# A helical minibinder on a basic surface of Mini-ribonuclease 3

A threonine, small among long lysine and arginine side chains, marks this site on bacterial Mini-ribonuclease 3. The binder, a 69-residue miniprotein, meets it with two helices. All structures and outcomes here are computed predictions rather than measurements, and real binding may differ.

Target sequence: MLFGKSFNKALSEQERLKQVKEIPLRSLAHLGDAVFELFERERELLASVTVKNMHDQVVSRVNSKEQARLIALLKPNLTEDELDIVRRARNLKPAGFRRNVEQTTLRQATAFEALIGYRFLTDEDRLKELLDLTDLA

Starting binder: SKKYYKAVLEDIKFEIDIAQDMLEDAEKEAKNNKNASKEEKEFLKRDIEEIKKMIEKAEKEKEYYESLL

The threonine is target T104, covered by I18, A19 and M22 of the binder's first helix. Acidic binder residues pair with target K65, K75, R90 and R107, while the second helix reaches the target segment around V101. Each mutant is compared with the parent sequence, the best design so far, from which it is made.

## The flanks at target R90 and V101

The first mutant combines A26F and M54I. Binder A26, on the first helix, grazes target R90; M54, on the second, rests on R99, N100, V101 and Q103. One would expect this mutant to bind far more weakly than the parent sequence. It has no reliable pose to explain why.

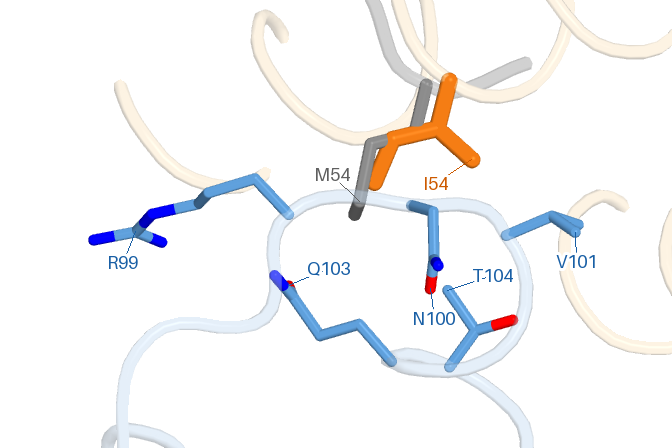
M54I near target R99, N100, V101, Q103 and T104, with the old side chain gray, the new one orange and target residues blue. Only one of the repeated predictions is pictured each time, with dashes for its possible hydrogen bonds; the text counts only contacts that most of the models share.

A26F alone enlarges the same alanine beside target R90. Predicted recognition is poorer than in the parent sequence. The ring lies against target R90, N91 and R107, but binder A19 loses its backbone hydrogen bond to T104 and F43 leaves N91. The bulk probably unseats its neighbours.

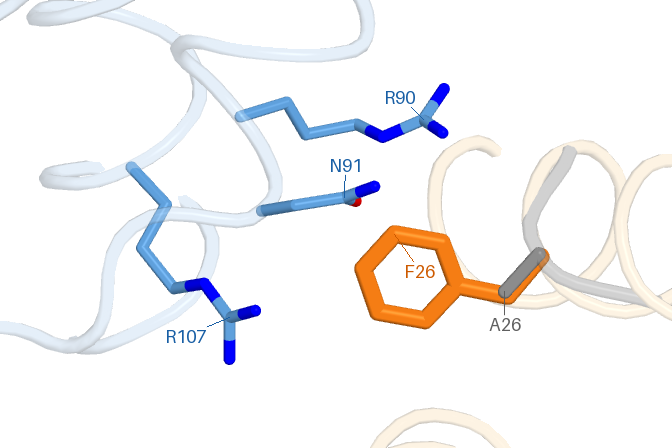
A26F beside target R90, N91 and R107.

## Around target K75 and N100

D21F, K28E, D47E and M54I come together. Binder D21 pairs with target K75 and D47 with R107; K28 has no steady partner, and M54 covers the V101 segment. The mutations are expected to improve binding, and all enter the parent sequence. In a shifted pose, F21 lies on target A72, K75 and Q108, E28 takes over the K75 salt bridge, E47 keeps R107, and I54 meets T104. Matching both the lysine's hydrocarbon stem and its charged tip may help, although this mutant cannot apportion credit.

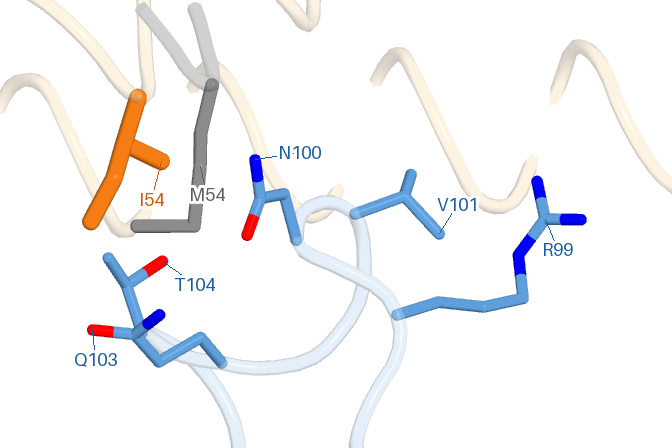
M54I among target R99, N100, V101, Q103 and T104.

K53E and K57E reverse charges on the second helix, where K53 has no lasting contact and K57 touches target N100. Relative to the parent sequence, predicted binding improves, and both are kept. E57 hydrogen-bonds to N100, E53 remains free, and binder I12 and E15 engage target R99. Added negative charge plausibly suits this basic surface.

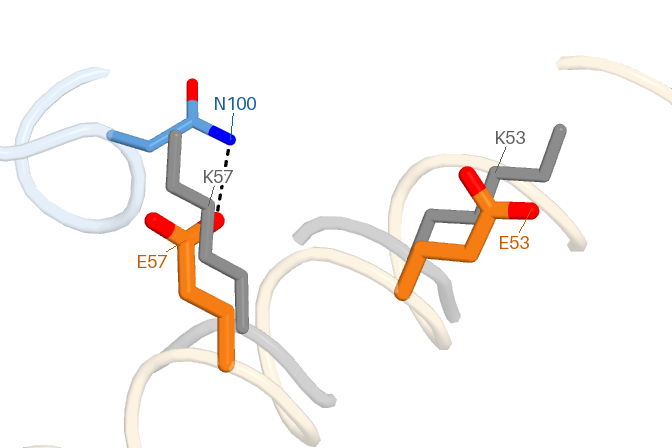
K57E and K53E with target N100.

## The centre around target T104

M22Q, D25E, A36G and I51T are combined. Binder M22 lies among target R90, T104, R107 and Q108, and D25 pairs with K75, R87 and R90; loop residue A36 and second-helix I51 make no steady contact. One would expect much weaker binding than with the parent sequence. No dependable pose emerges, perhaps because the central methionine becomes polar.

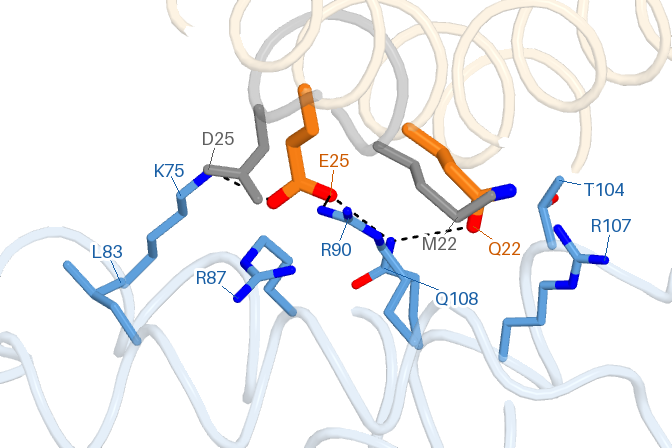
M22Q and D25E with target K75, R87, R90, T104, R107 and Q108.

A19L, F21P, M22L and A26S alter the first helix where A19 and M22 meet target T104, F21 covers K75 and A26 brushes R90. Modelled recognition is far poorer than in the parent sequence. The binder's placement is uncertain; proline, which interrupts helical hydrogen bonding, is one suspect.

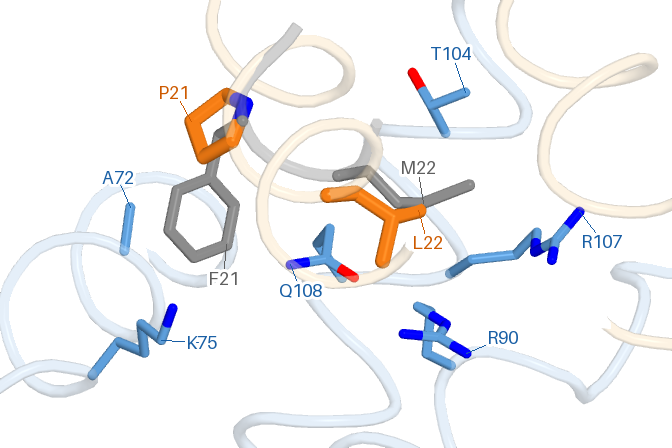
M22L and F21P, laid onto the parent's pose, with target A72, K75, R90, T104, R107 and Q108.

F14M and A19K replace a ring lying on target K65 and R69 and a methyl group against T104. The pair is expected to weaken binding greatly. The complex is poorly defined, though a lysine could be both too long and unfavourably charged here.

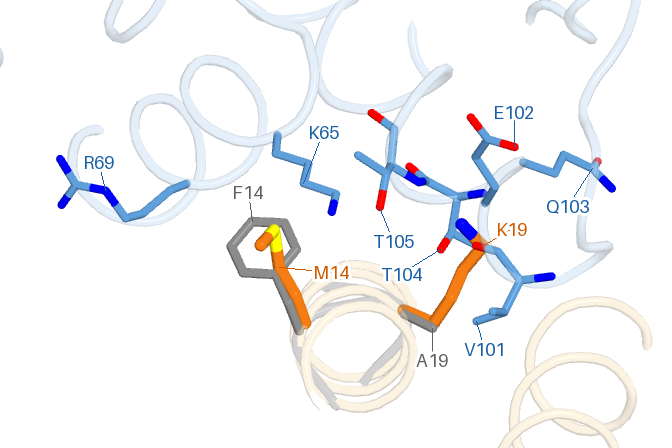
F14M and A19K, superimposed on the parent's pose, near target K65, R69 and T104.

E15D accompanies A19T. Binder E15 pairs with target R99 and touches V101 and the like-charged E102, while A19 sits on T104. Against the parent sequence, computed binding deteriorates sharply. D15 and T19 hydrogen-bond to target T105 and T104 respectively, but D15 stays near E102 without its R99 bridge, and binder F21 leaves target Q108. The shorter acid or crowding by the branched threonine may be responsible.

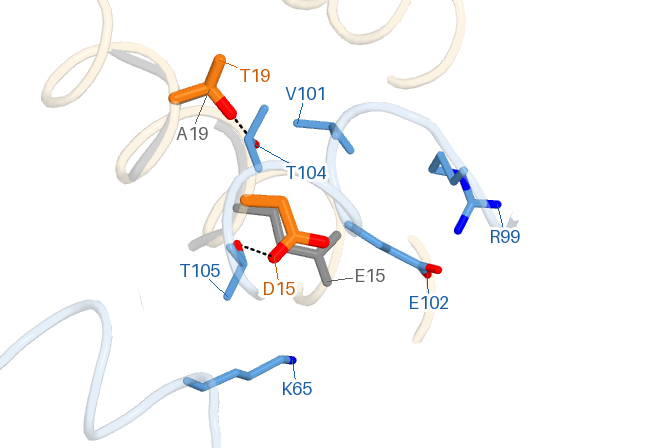
E15D and A19T with target R99, V101, E102, T104 and T105.

M22L and I54M change the binder's central methionine and the isoleucine against target N100, V101 and T104. One would expect this mutant to bind far less tightly than the parent sequence. It yields no trustworthy pose. Both positions stay hydrophobic, which suggests that shape matters at one or both.

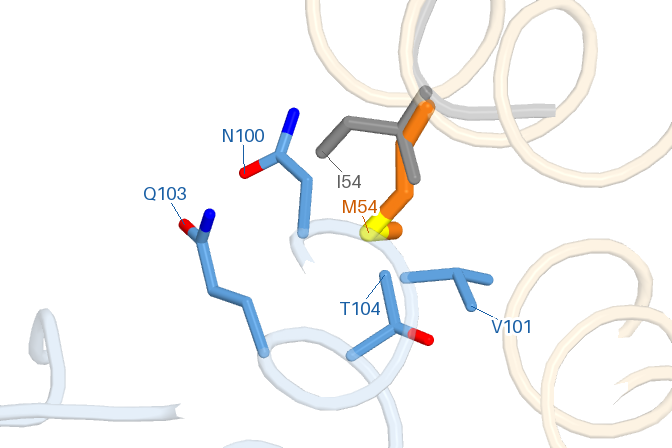
I54M, placed on the parent's pose, with target N100, V101, Q103 and T104.

## Along the binder's first helix

I12L and E15N alter binder residues that both contact target R99. Predicted recognition is about equal to that of the parent sequence, which is retained. L12 only skims target V101; N15 keeps V101 and E102 and hydrogen-bonds to T105. Relief of repulsion from E102 may offset the lost R99 contacts.

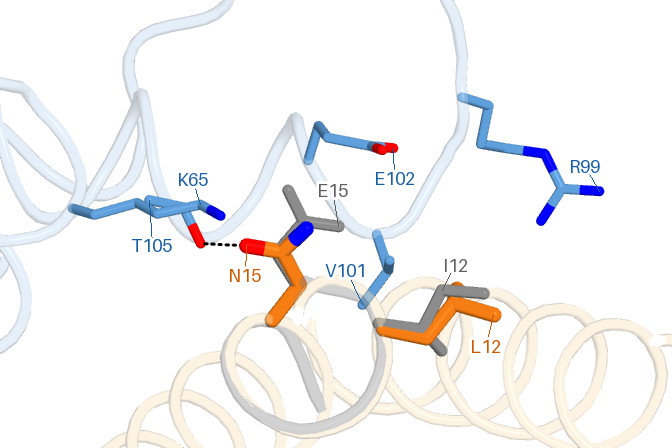
E15N and I12L with target K65, R99, V101, E102 and T105.

I18S, A26Q, F43Q and L44Y span both helices. Binder I18 rests on target A68 and Q108, F43 meets N91, and A26 and L44 lightly touch R90. The set is expected to weaken binding severely. No clear pose results, and loss of hydrophobic packing is a possible cause.

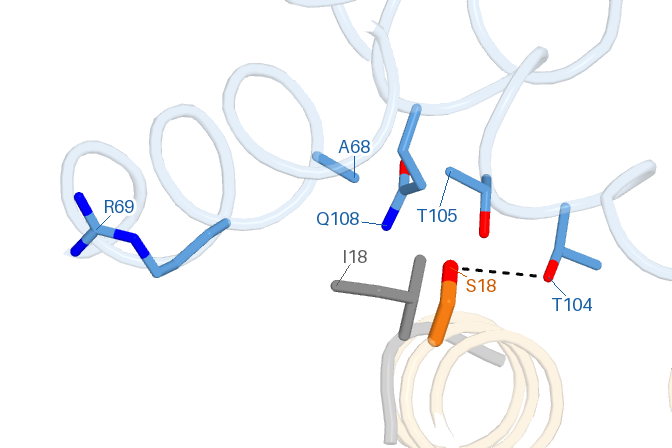
I18S among target A68, R69, T104, T105 and Q108.

F21D restores the starting aspartate where the ring covers target A72, K75 and Q108. Relative to the parent sequence, predicted binding falls steeply. D21 scarcely reaches A72 and K75, and binder D25 and E28 both lose their K75 salt bridges. The ring may therefore position that lysine as well as cover it.

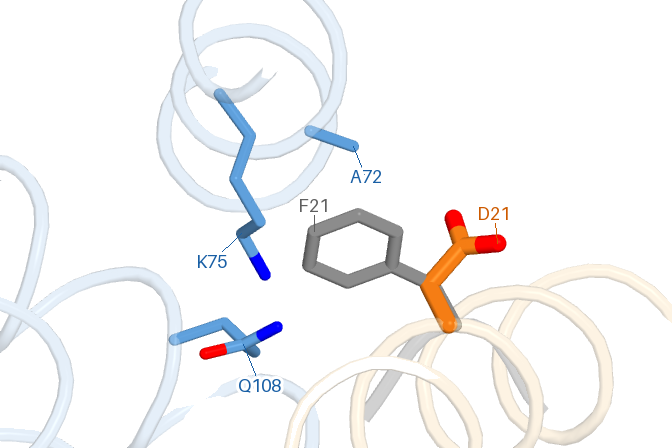
F21D beside target A72, K75 and Q108.

M22I and D25E modify the methionine over target T104 and the aspartate bridging K75, R87 and R90. One would expect much looser binding than with the parent sequence. Without a credible pose, one can only suspect that branching at 22 or extra length at 25 fits badly.

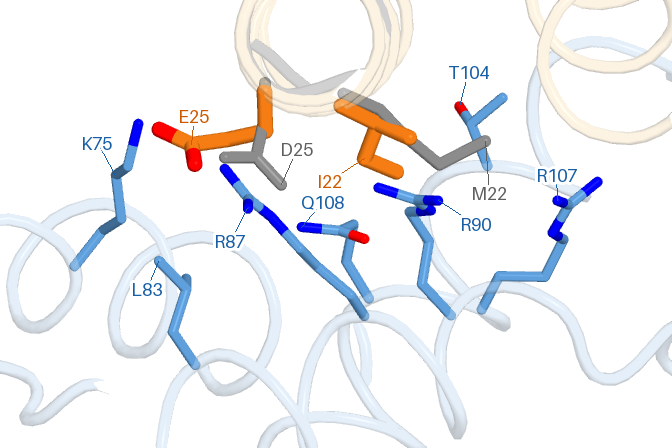
M22I and D25E, overlaid on the parent's pose, with target K75, R87, R90, T104, R107 and Q108.

## The rim at target K75, K93 and R99

E61D shortens a second-helix glutamate lying against target R99. Modelled recognition is far poorer than in the parent sequence. D61 has no steady target contact, suggesting that reach matters, although this small loss hardly explains so large an effect.

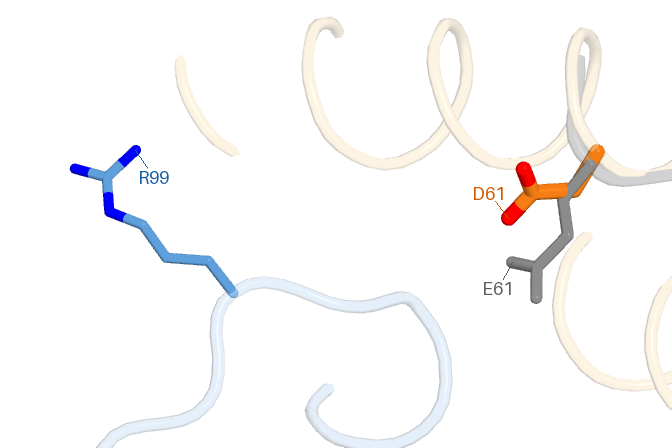
E61D with target R99.

E28K and E50Q replace binder acids paired with target K75 and K93, respectively. They are expected to weaken binding greatly. The pose is unresolved, but reversing one charge and removing another probably erodes the attraction to these lysines.

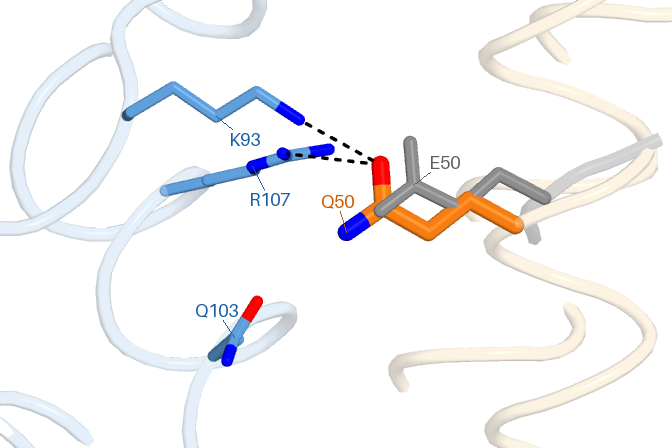
E50Q near target K93, Q103 and R107.

F21Y and E57Y change the ring on target A72, K75 and Q108 and the glutamate hydrogen-bonded to N100. Compared with the parent sequence, computed binding deteriorates drastically. No convincing arrangement appears; the added hydroxyl at 21 or the exchange of acid for ring at 57 could be at fault.

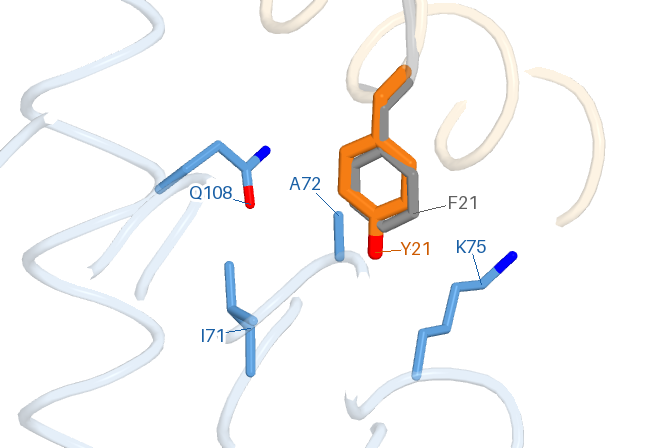
F21Y among target I71, A72, K75 and Q108.

E15H replaces the binder glutamate that pairs with target R99 and touches V101 and E102. One would expect tighter binding than with the parent sequence, and the mutation is kept. H15 lies against target K65, V101, E102 and T105, with a hydrogen bond to T105 and a backbone hydrogen bond to T104, while binder E61 takes up the R99 salt bridge. Since D15 and N15 also bond to T105, the gain more likely reflects a fuller fit without a negative charge beside E102.

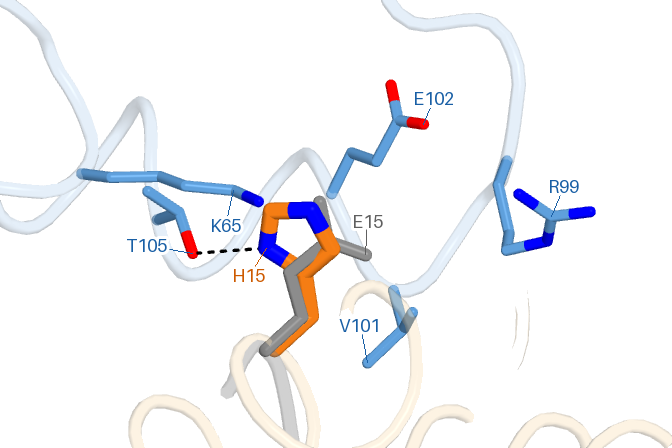
E15H with target K65, R99, V101, E102 and T105.

## The whole interface

The best design carries E15H, D21F, K28E, D47E, K53E, M54I and K57E. It is predicted to bind far better than the starting binder, with a confidently modelled interface.

Final binder: SKKYYKAVLEDIKFHIDIAQFMLEDAEEEAKNNKNASKEEKEFLKREIEEIKEIIEEAEKEKEYYESLL

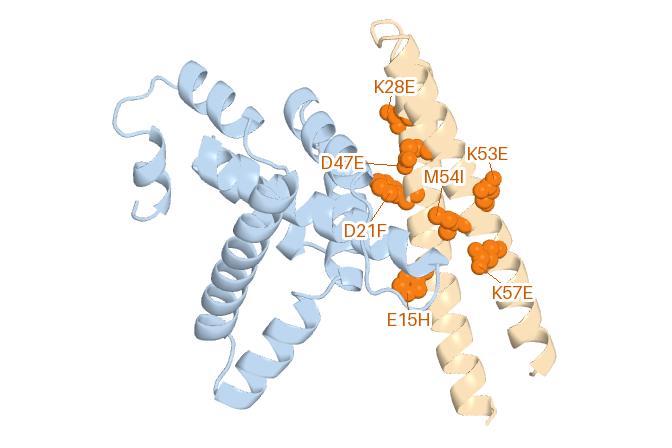
The final complex, with the target pale blue, the binder pale orange and side chains that differ from the start as orange spheres.

The predictions favor a closely fitted hydrophobic face on the binder: F14 on target K65, I18 on A68, F21 on A72 and K75, and A19, M22 and I54 around T104. Around it they favor acids, with binder D25, E28 and E29 facing target K75, R87 and R90, E47 and E50 facing K93, and E57 reaching N100. Single mutations give the clearest guidance: histidine over glutamate at 15, phenylalanine over aspartate at 21, alanine over phenylalanine at 26, and glutamate over aspartate at 61.

The predictions thus discourage bulk against target R90, an acid at binder position 15 beside target E102, and a shortened reach toward R99. Less certainly, because the evidence comes from combined mutations, they also discourage enlarging binder A19, replacing M22, putting proline in the first helix, and removing the acids that face the target's lysines.